Biochemist: What surface does this antibody Fv cover on its target, a YCII-related domain-containing protein from Actinomycetes?

The target sequence: MWIVELAFTAAPERLAARPAHRERLTELHAAGIVRTAGPLADDSGAVIVLDVPGRAAVDEFLAADPYFRVPGVEVCGVREWRPFLG

The starting Fv: VH: QVQLQQSGPRLVRPSQTLSLTCAISGDYNTALIKRYSWIRQSPSRGLEWLGRTWNDPDWPDDYAVSVKSRITVNPDTSRNQFTLQLNSVTPEDTALYYCARSLYFKFLGNLGFYYWGQGTLVTVSS VL: QSALTQPASVSGSPGQSITISCTGTSSDIGGNDSVSWYQQHPDKAPKVLLYEVRYRYSGVSSRFSGSKSGNTASLTISGLQAEDQADYHCSSETDDDLIVFGGGTKLTVL

Structural biologist: A largely helical patch, where nonpolar Leu28, Ile33, Val52 and several alanines lie beside charged Arg24, Glu27 and Glu60. Antibody residues carry HC or LC for heavy or light chain, and residues without that prefix are the target's. Numbering is sequential along each chain. All structures and outcomes here are computed, with no experimental confirmation.

Biochemist: What is the expected binding outcome of HC Arg101→Glu with LC Tyr57→Met?

Structural biologist: Probably diminished binding. In the starting design, HC Arg101 in CDR-H3 forms a salt bridge with Glu27, and LC Tyr57 in CDR-L2 rests on target Ala30 and Ala31. Charge repulsion is plausible, but the variant has no reliable pose and neither mutation is isolated.

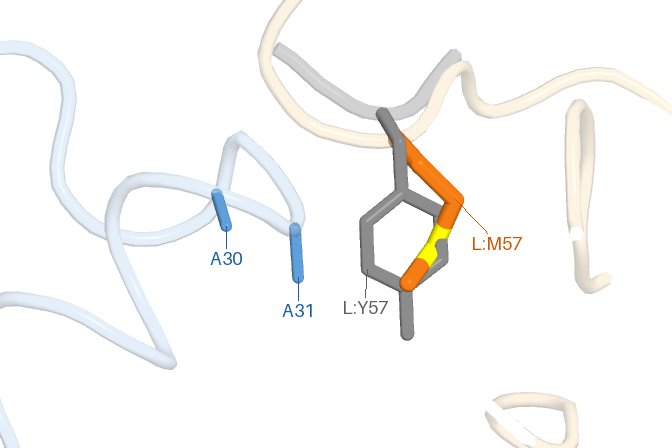
LC Tyr57→Met, laid onto the earlier pose near target Ala30 and Ala31, with the old side chain gray, the new one orange and target residues blue. Here and below, any dashes link polar atoms that lie close in one sampled model; the text goes by what most predictions agree on, which may be fewer bonds.

Biochemist: What affinity change is expected for HC Phe105→Tyr with LC Tyr57→Pro?

Structural biologist: A predicted decrease. HC Phe105 in CDR-H3 lies against Leu28 and Glu60. A hydroxyl might be awkward to bury there, and proline might distort CDR-L2, but the variant's placement is too uncertain to tell.

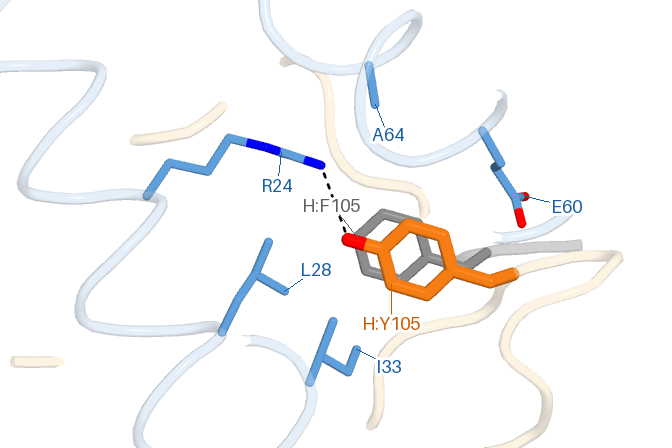
HC Phe105→Tyr among target Leu28, Ile33 and Glu60.

Biochemist: Summarise the binding consequence of HC Gly26→Arg with LC Tyr51→Phe.

Structural biologist: Predicted binding is essentially unaltered, so the start remains the current lead. LC position 51, in the framework, loses its hydrogen bond to the target Ala31 backbone but keeps its packing. HC Gly26 in CDR-H1 grazes Glu23, while arginine finds no steady partner. That hydrogen bond appears dispensable in this combination.

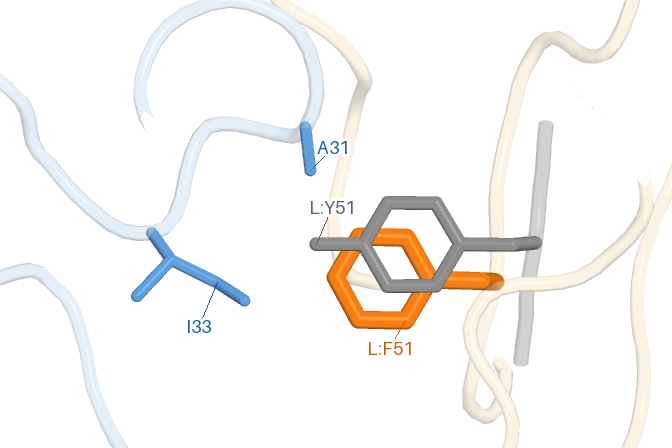
LC Tyr51→Phe beside target Ala31 and Ile33.

Biochemist: Could HC Leu108→Ile weaken the interaction?

Structural biologist: Unlikely; it is predicted to strengthen it, and this variant becomes the current lead. Both side chains reach from CDR-H3 to Ile33, Val52 and Ala57. A backbone hydrogen bond to Glu60 disappears, but HC Phe105 gains contact with Ile33. Branching closer to the backbone may suit this nonpolar patch better.

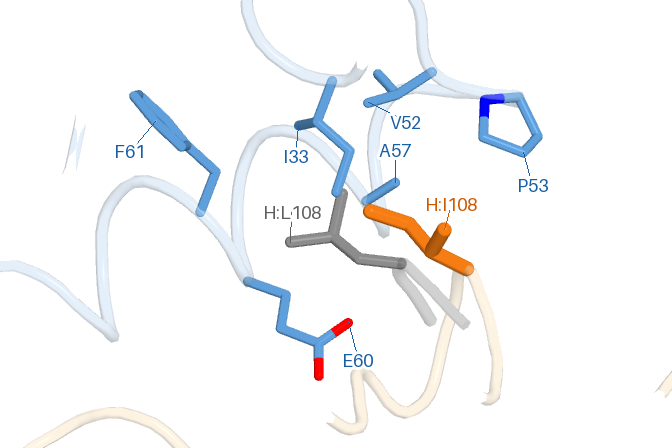
HC Leu108→Ile among target Ile33, Val52, Ala57 and Glu60.

Biochemist: How does a variant with HC Phe107→Leu and LC Arg56→Lys bind compared with the current lead?

Structural biologist: About as tightly, by prediction, and it is not carried forward. Leucine keeps this CDR-H3 position's packing against Ala56, Ala57 and Glu60, and its backbone hydrogen bond to Glu60. Either residue at LC position 56 only brushes the target. The aromatic ring seems unnecessary for these contacts.

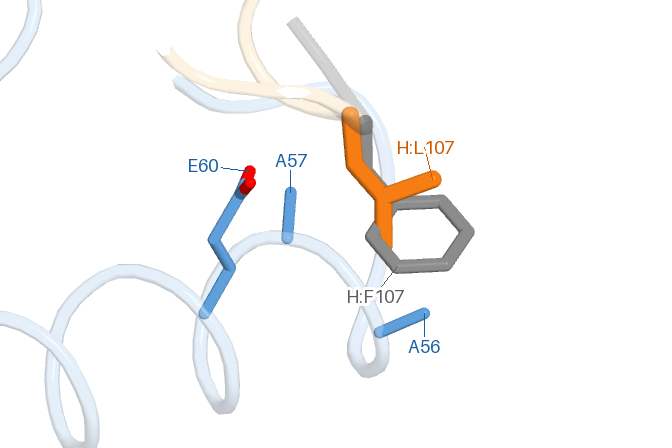
HC Phe107→Leu beside target Ala56, Ala57 and Glu60.

Biochemist: Would HC Phe107→Lys strengthen the grip?

Structural biologist: No, it weakens the modelled grip. The same packing partners and backbone bond remain, so the contacts don't explain it. Perhaps the alanine surface prefers a nonpolar neighbour, even with Glu60 close by.

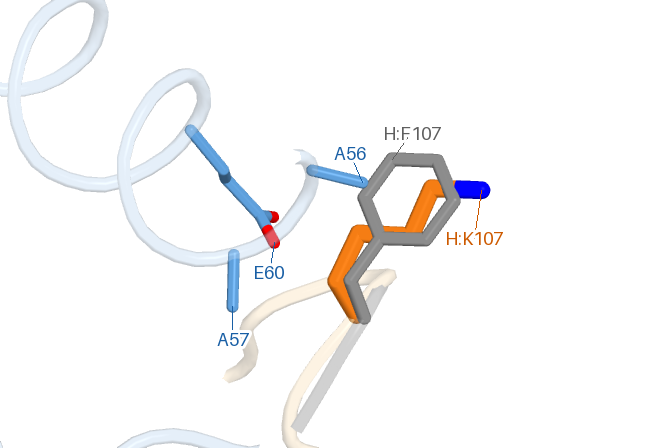
HC Phe107→Lys beside target Ala56, Ala57 and Glu60.

Biochemist: What binding outcome is expected from HC Phe105→Lys?

Structural biologist: Probably greatly diminished binding, according to the prediction. The current lead's ring sits against Leu28, Ile33 and Glu60, whereas the variant cannot be placed with confidence. Putting a flexible, charged chain in that largely nonpolar setting is presumably costly.

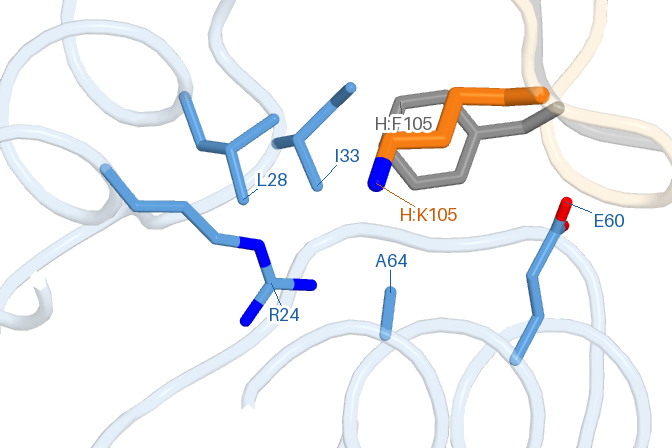
HC Phe105→Lys among target Arg24, Leu28, Ile33 and Glu60.

Biochemist: What is the expected affinity change for HC Lys106→Arg with HC Phe107→Leu?

Structural biologist: A computed decrease. Both positions keep their backbone hydrogen bonds to Glu60, while HC Phe105 loses Ile33. That loss also occurs in the earlier, neutral variant containing HC Leu107, so suspicion falls on the arginine, although no variant isolates it.

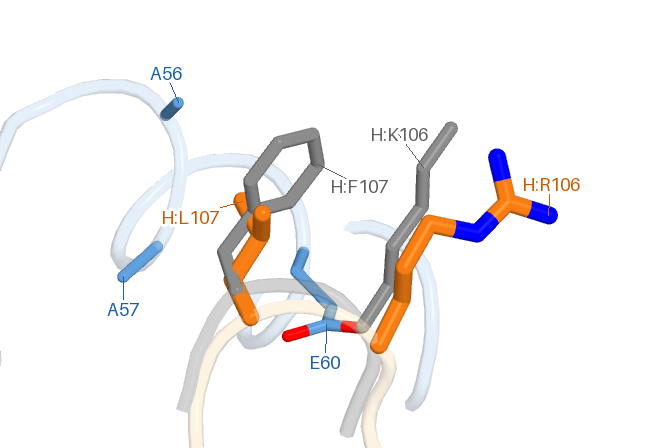
HC Lys106→Arg and HC Phe107→Leu near target Ala56, Ala57 and Glu60.

Biochemist: Summarise what HC Arg101→Tyr with HC Tyr115→His does to binding.

Structural biologist: Reduced binding is predicted. The salt bridge to Glu27 gives way to a glancing tyrosine contact. HC His115, also in CDR-H3, keeps the packing on Glu27 and adds a hydrogen bond, which may be too little to replace the charge pair.

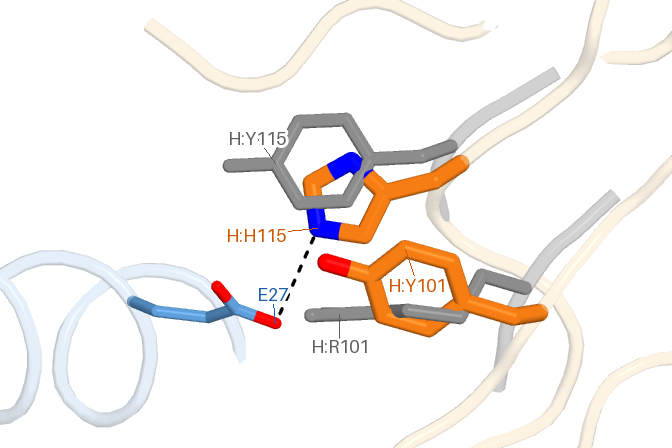
HC Arg101→Tyr and HC Tyr115→His around target Glu27.

Biochemist: Could HC Lys106→Asp with LC Tyr55→Val weaken the interaction?

Structural biologist: Yes, it is expected to weaken it greatly. HC Lys106 bonds to Glu60 through its backbone, and LC Tyr55 in CDR-L2 only skims Pro53. No dependable pose emerges for the variant. Aspartate could repel Glu60, though the valine may also contribute.

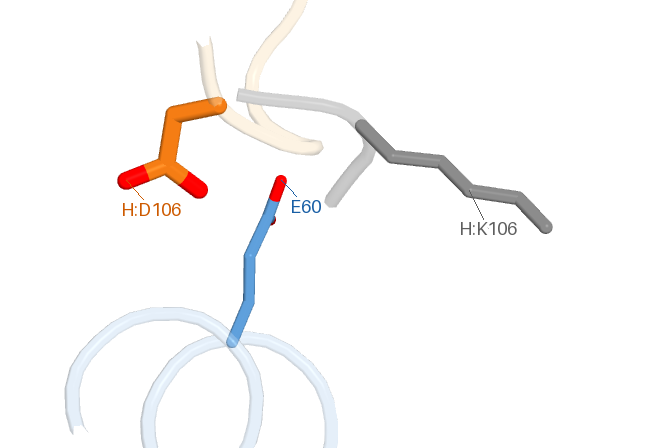
HC Lys106→Asp, laid onto the earlier pose near target Glu60.

Biochemist: Describe how the HC Tyr114→Lys variant binds.

Structural biologist: More weakly than the current lead, as modelled. This CDR-H3 tyrosine leans on Ala30, while lysine holds no lasting contact. A broad ring probably covers that small side chain better.

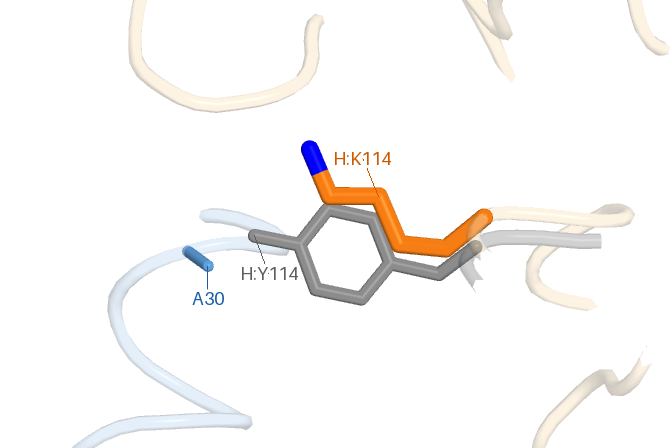
HC Tyr114→Lys beside target Ala30.

Biochemist: Would HC Thr30→Gly with HC Ala31→Gly strengthen the grip?

Structural biologist: Yes, predicted binding strengthens greatly, and both mutations join the current lead. Beforehand, HC Thr30 has no steady contact and HC Ala31 just grazes Ala64 and Pro66. Now the HC Gly30 backbone hydrogen-bonds to Arg24, although HC Gly31 still touches only lightly. Nearby, HC Tyr28 meets Ala20 and Glu23, and HC Leu32 bonds backbone to backbone with Ala64. Glycine's freedom may let CDR-H1 settle closer, but the mutations' contributions can't be separated.

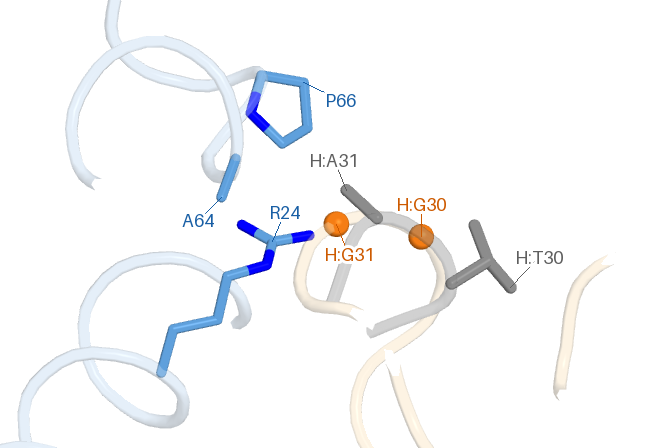
HC Thr30→Gly and HC Ala31→Gly near target Arg24, Ala64 and Pro66.

Biochemist: What is the expected outcome of HC Leu32→Pro with HC Pro60→Lys?

Structural biologist: Improved binding is predicted, and this becomes the current lead. HC Pro32 keeps Leu28 but gives up Arg24 and Ala64. HC Gly31 takes over the backbone bond to Ala64, while HC Gly30 loses its bond to Arg24. HC Tyr28 gains Glu27, and HC Phe105 gains Phe61. Proline may steady the loop. HC position 60, in CDR-H2, has no consistent contact either way, though an indirect effect remains possible.

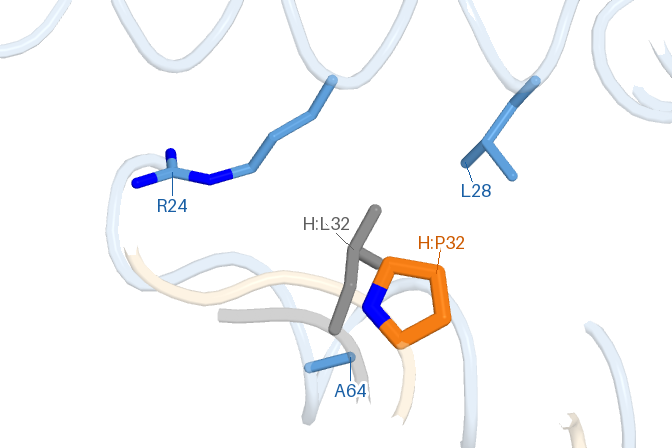
HC Leu32→Pro among target Arg24, Leu28 and Ala64.

Biochemist: What affinity change is expected for LC Tyr57→Phe?

Structural biologist: A predicted decrease. The ring still covers target Ala30 and Ala31, so the hydroxyl seems to matter in a way the contacts don't reveal.

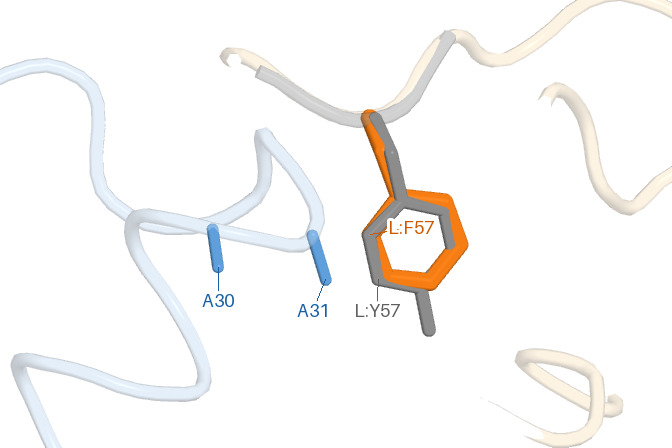
LC Tyr57→Phe beside target Ala30 and Ala31.

Biochemist: Summarise the binding consequence of HC Leu103→Asn.

Structural biologist: Sharply reduced binding is predicted. This CDR-H3 position trades packing against Glu27 for a hydrogen bond to it. Meanwhile HC Phe105 loses Phe61 and HC Tyr114 loses Glu27. Leucine's nonpolar bulk may support the surrounding packing in a way a polar bond cannot.

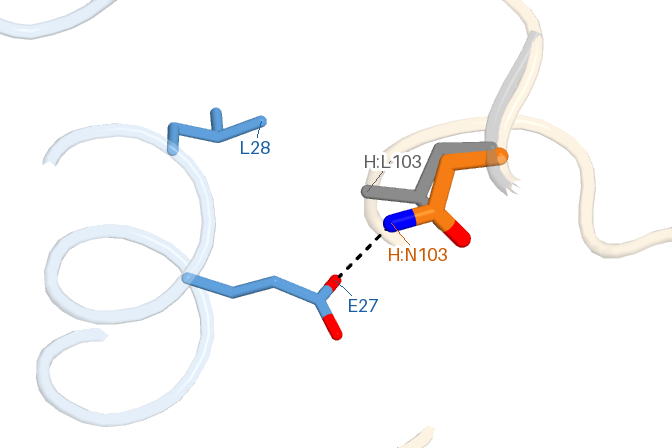
HC Leu103→Asn beside target Glu27 and Leu28.

Biochemist: Could HC Asn29→Tyr with HC Phe105→Lys weaken the interaction?

Structural biologist: Yes, a large weakening is expected. HC position 29 in CDR-H1 loses its backbone hydrogen bond to Arg24. HC Lys105 retains Leu28 and Ile33 but not Glu60 or Phe61, and HC Ile108 slips off Val52. The lysine alone is very damaging in the earlier variant, so it could explain much of this.

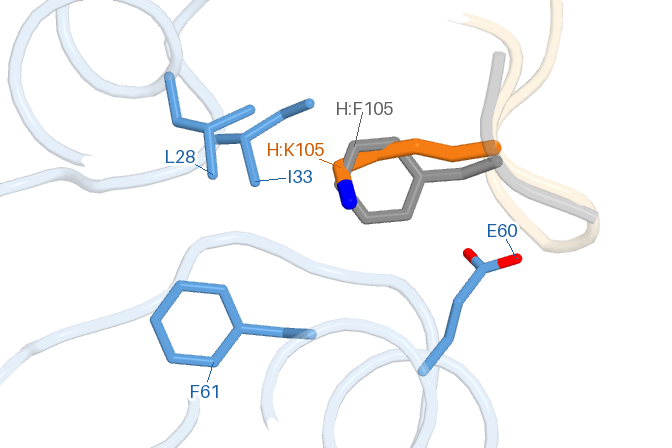
HC Phe105→Lys among target Leu28, Ile33, Glu60 and Phe61.

Biochemist: Which design ranks highest overall?

Structural biologist: The one carrying HC Thr30→Gly, HC Ala31→Gly, HC Leu32→Pro, HC Pro60→Lys and HC Leu108→Ile. Its predicted binding is far better than the start's, and its interface is modelled confidently.

Its sequence: VH: QVQLQQSGPRLVRPSQTLSLTCAISGDYNGGPIKRYSWIRQSPSRGLEWLGRTWNDPDWKDDYAVSVKSRITVNPDTSRNQFTLQLNSVTPEDTALYYCARSLYFKFIGNLGFYYWGQGTLVTVSS VL: QSALTQPASVSGSPGQSITISCTGTSSDIGGNDSVSWYQQHPDKAPKVLLYEVRYRYSGVSSRFSGSKSGNTASLTISGLQAEDQADYHCSSETDDDLIVFGGGTKLTVL

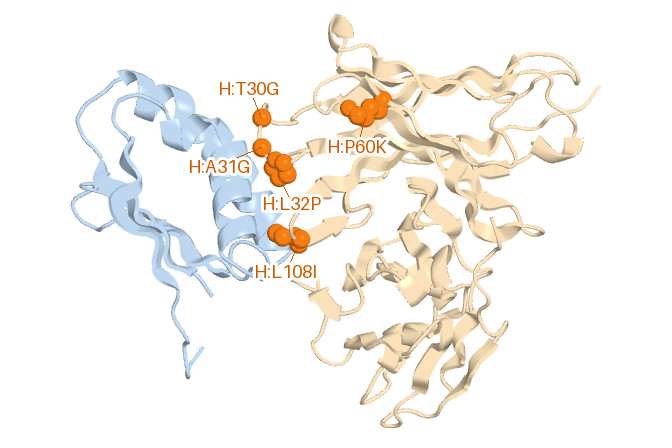
The whole final complex, with the target pale blue, the binder pale orange and side chains that differ from the start as orange spheres.

Biochemist: So what does this target want from a binder?

Structural biologist: The predictions favor a nonpolar CDR-H3 core: HC Phe105 against Leu28, Ile33 and Phe61, HC Ile108 against Ile33, Val52 and Ala57, and phenylalanine or perhaps leucine at HC position 107. The loop's backbone supplies hydrogen bonds to Glu60. Around Glu27, they favor HC Leu103 for packing and, less certainly, HC Arg101 for charge pairing. HC Tyr114 and LC Tyr57 suit the surface at Ala30, and glycine, glycine and proline at HC positions 30 to 32 suit the edge near Arg24 and Ala64.

They argue against lysine at HC positions 105, 107 and 114, asparagine at HC position 103, removing the LC Tyr57 hydroxyl and, from paired mutations only, acidic residues at HC positions 101 and 106. Despite the glutamates on this surface, the predictions favor keeping nonpolar packing over trading it for a charge or a hydrogen bond.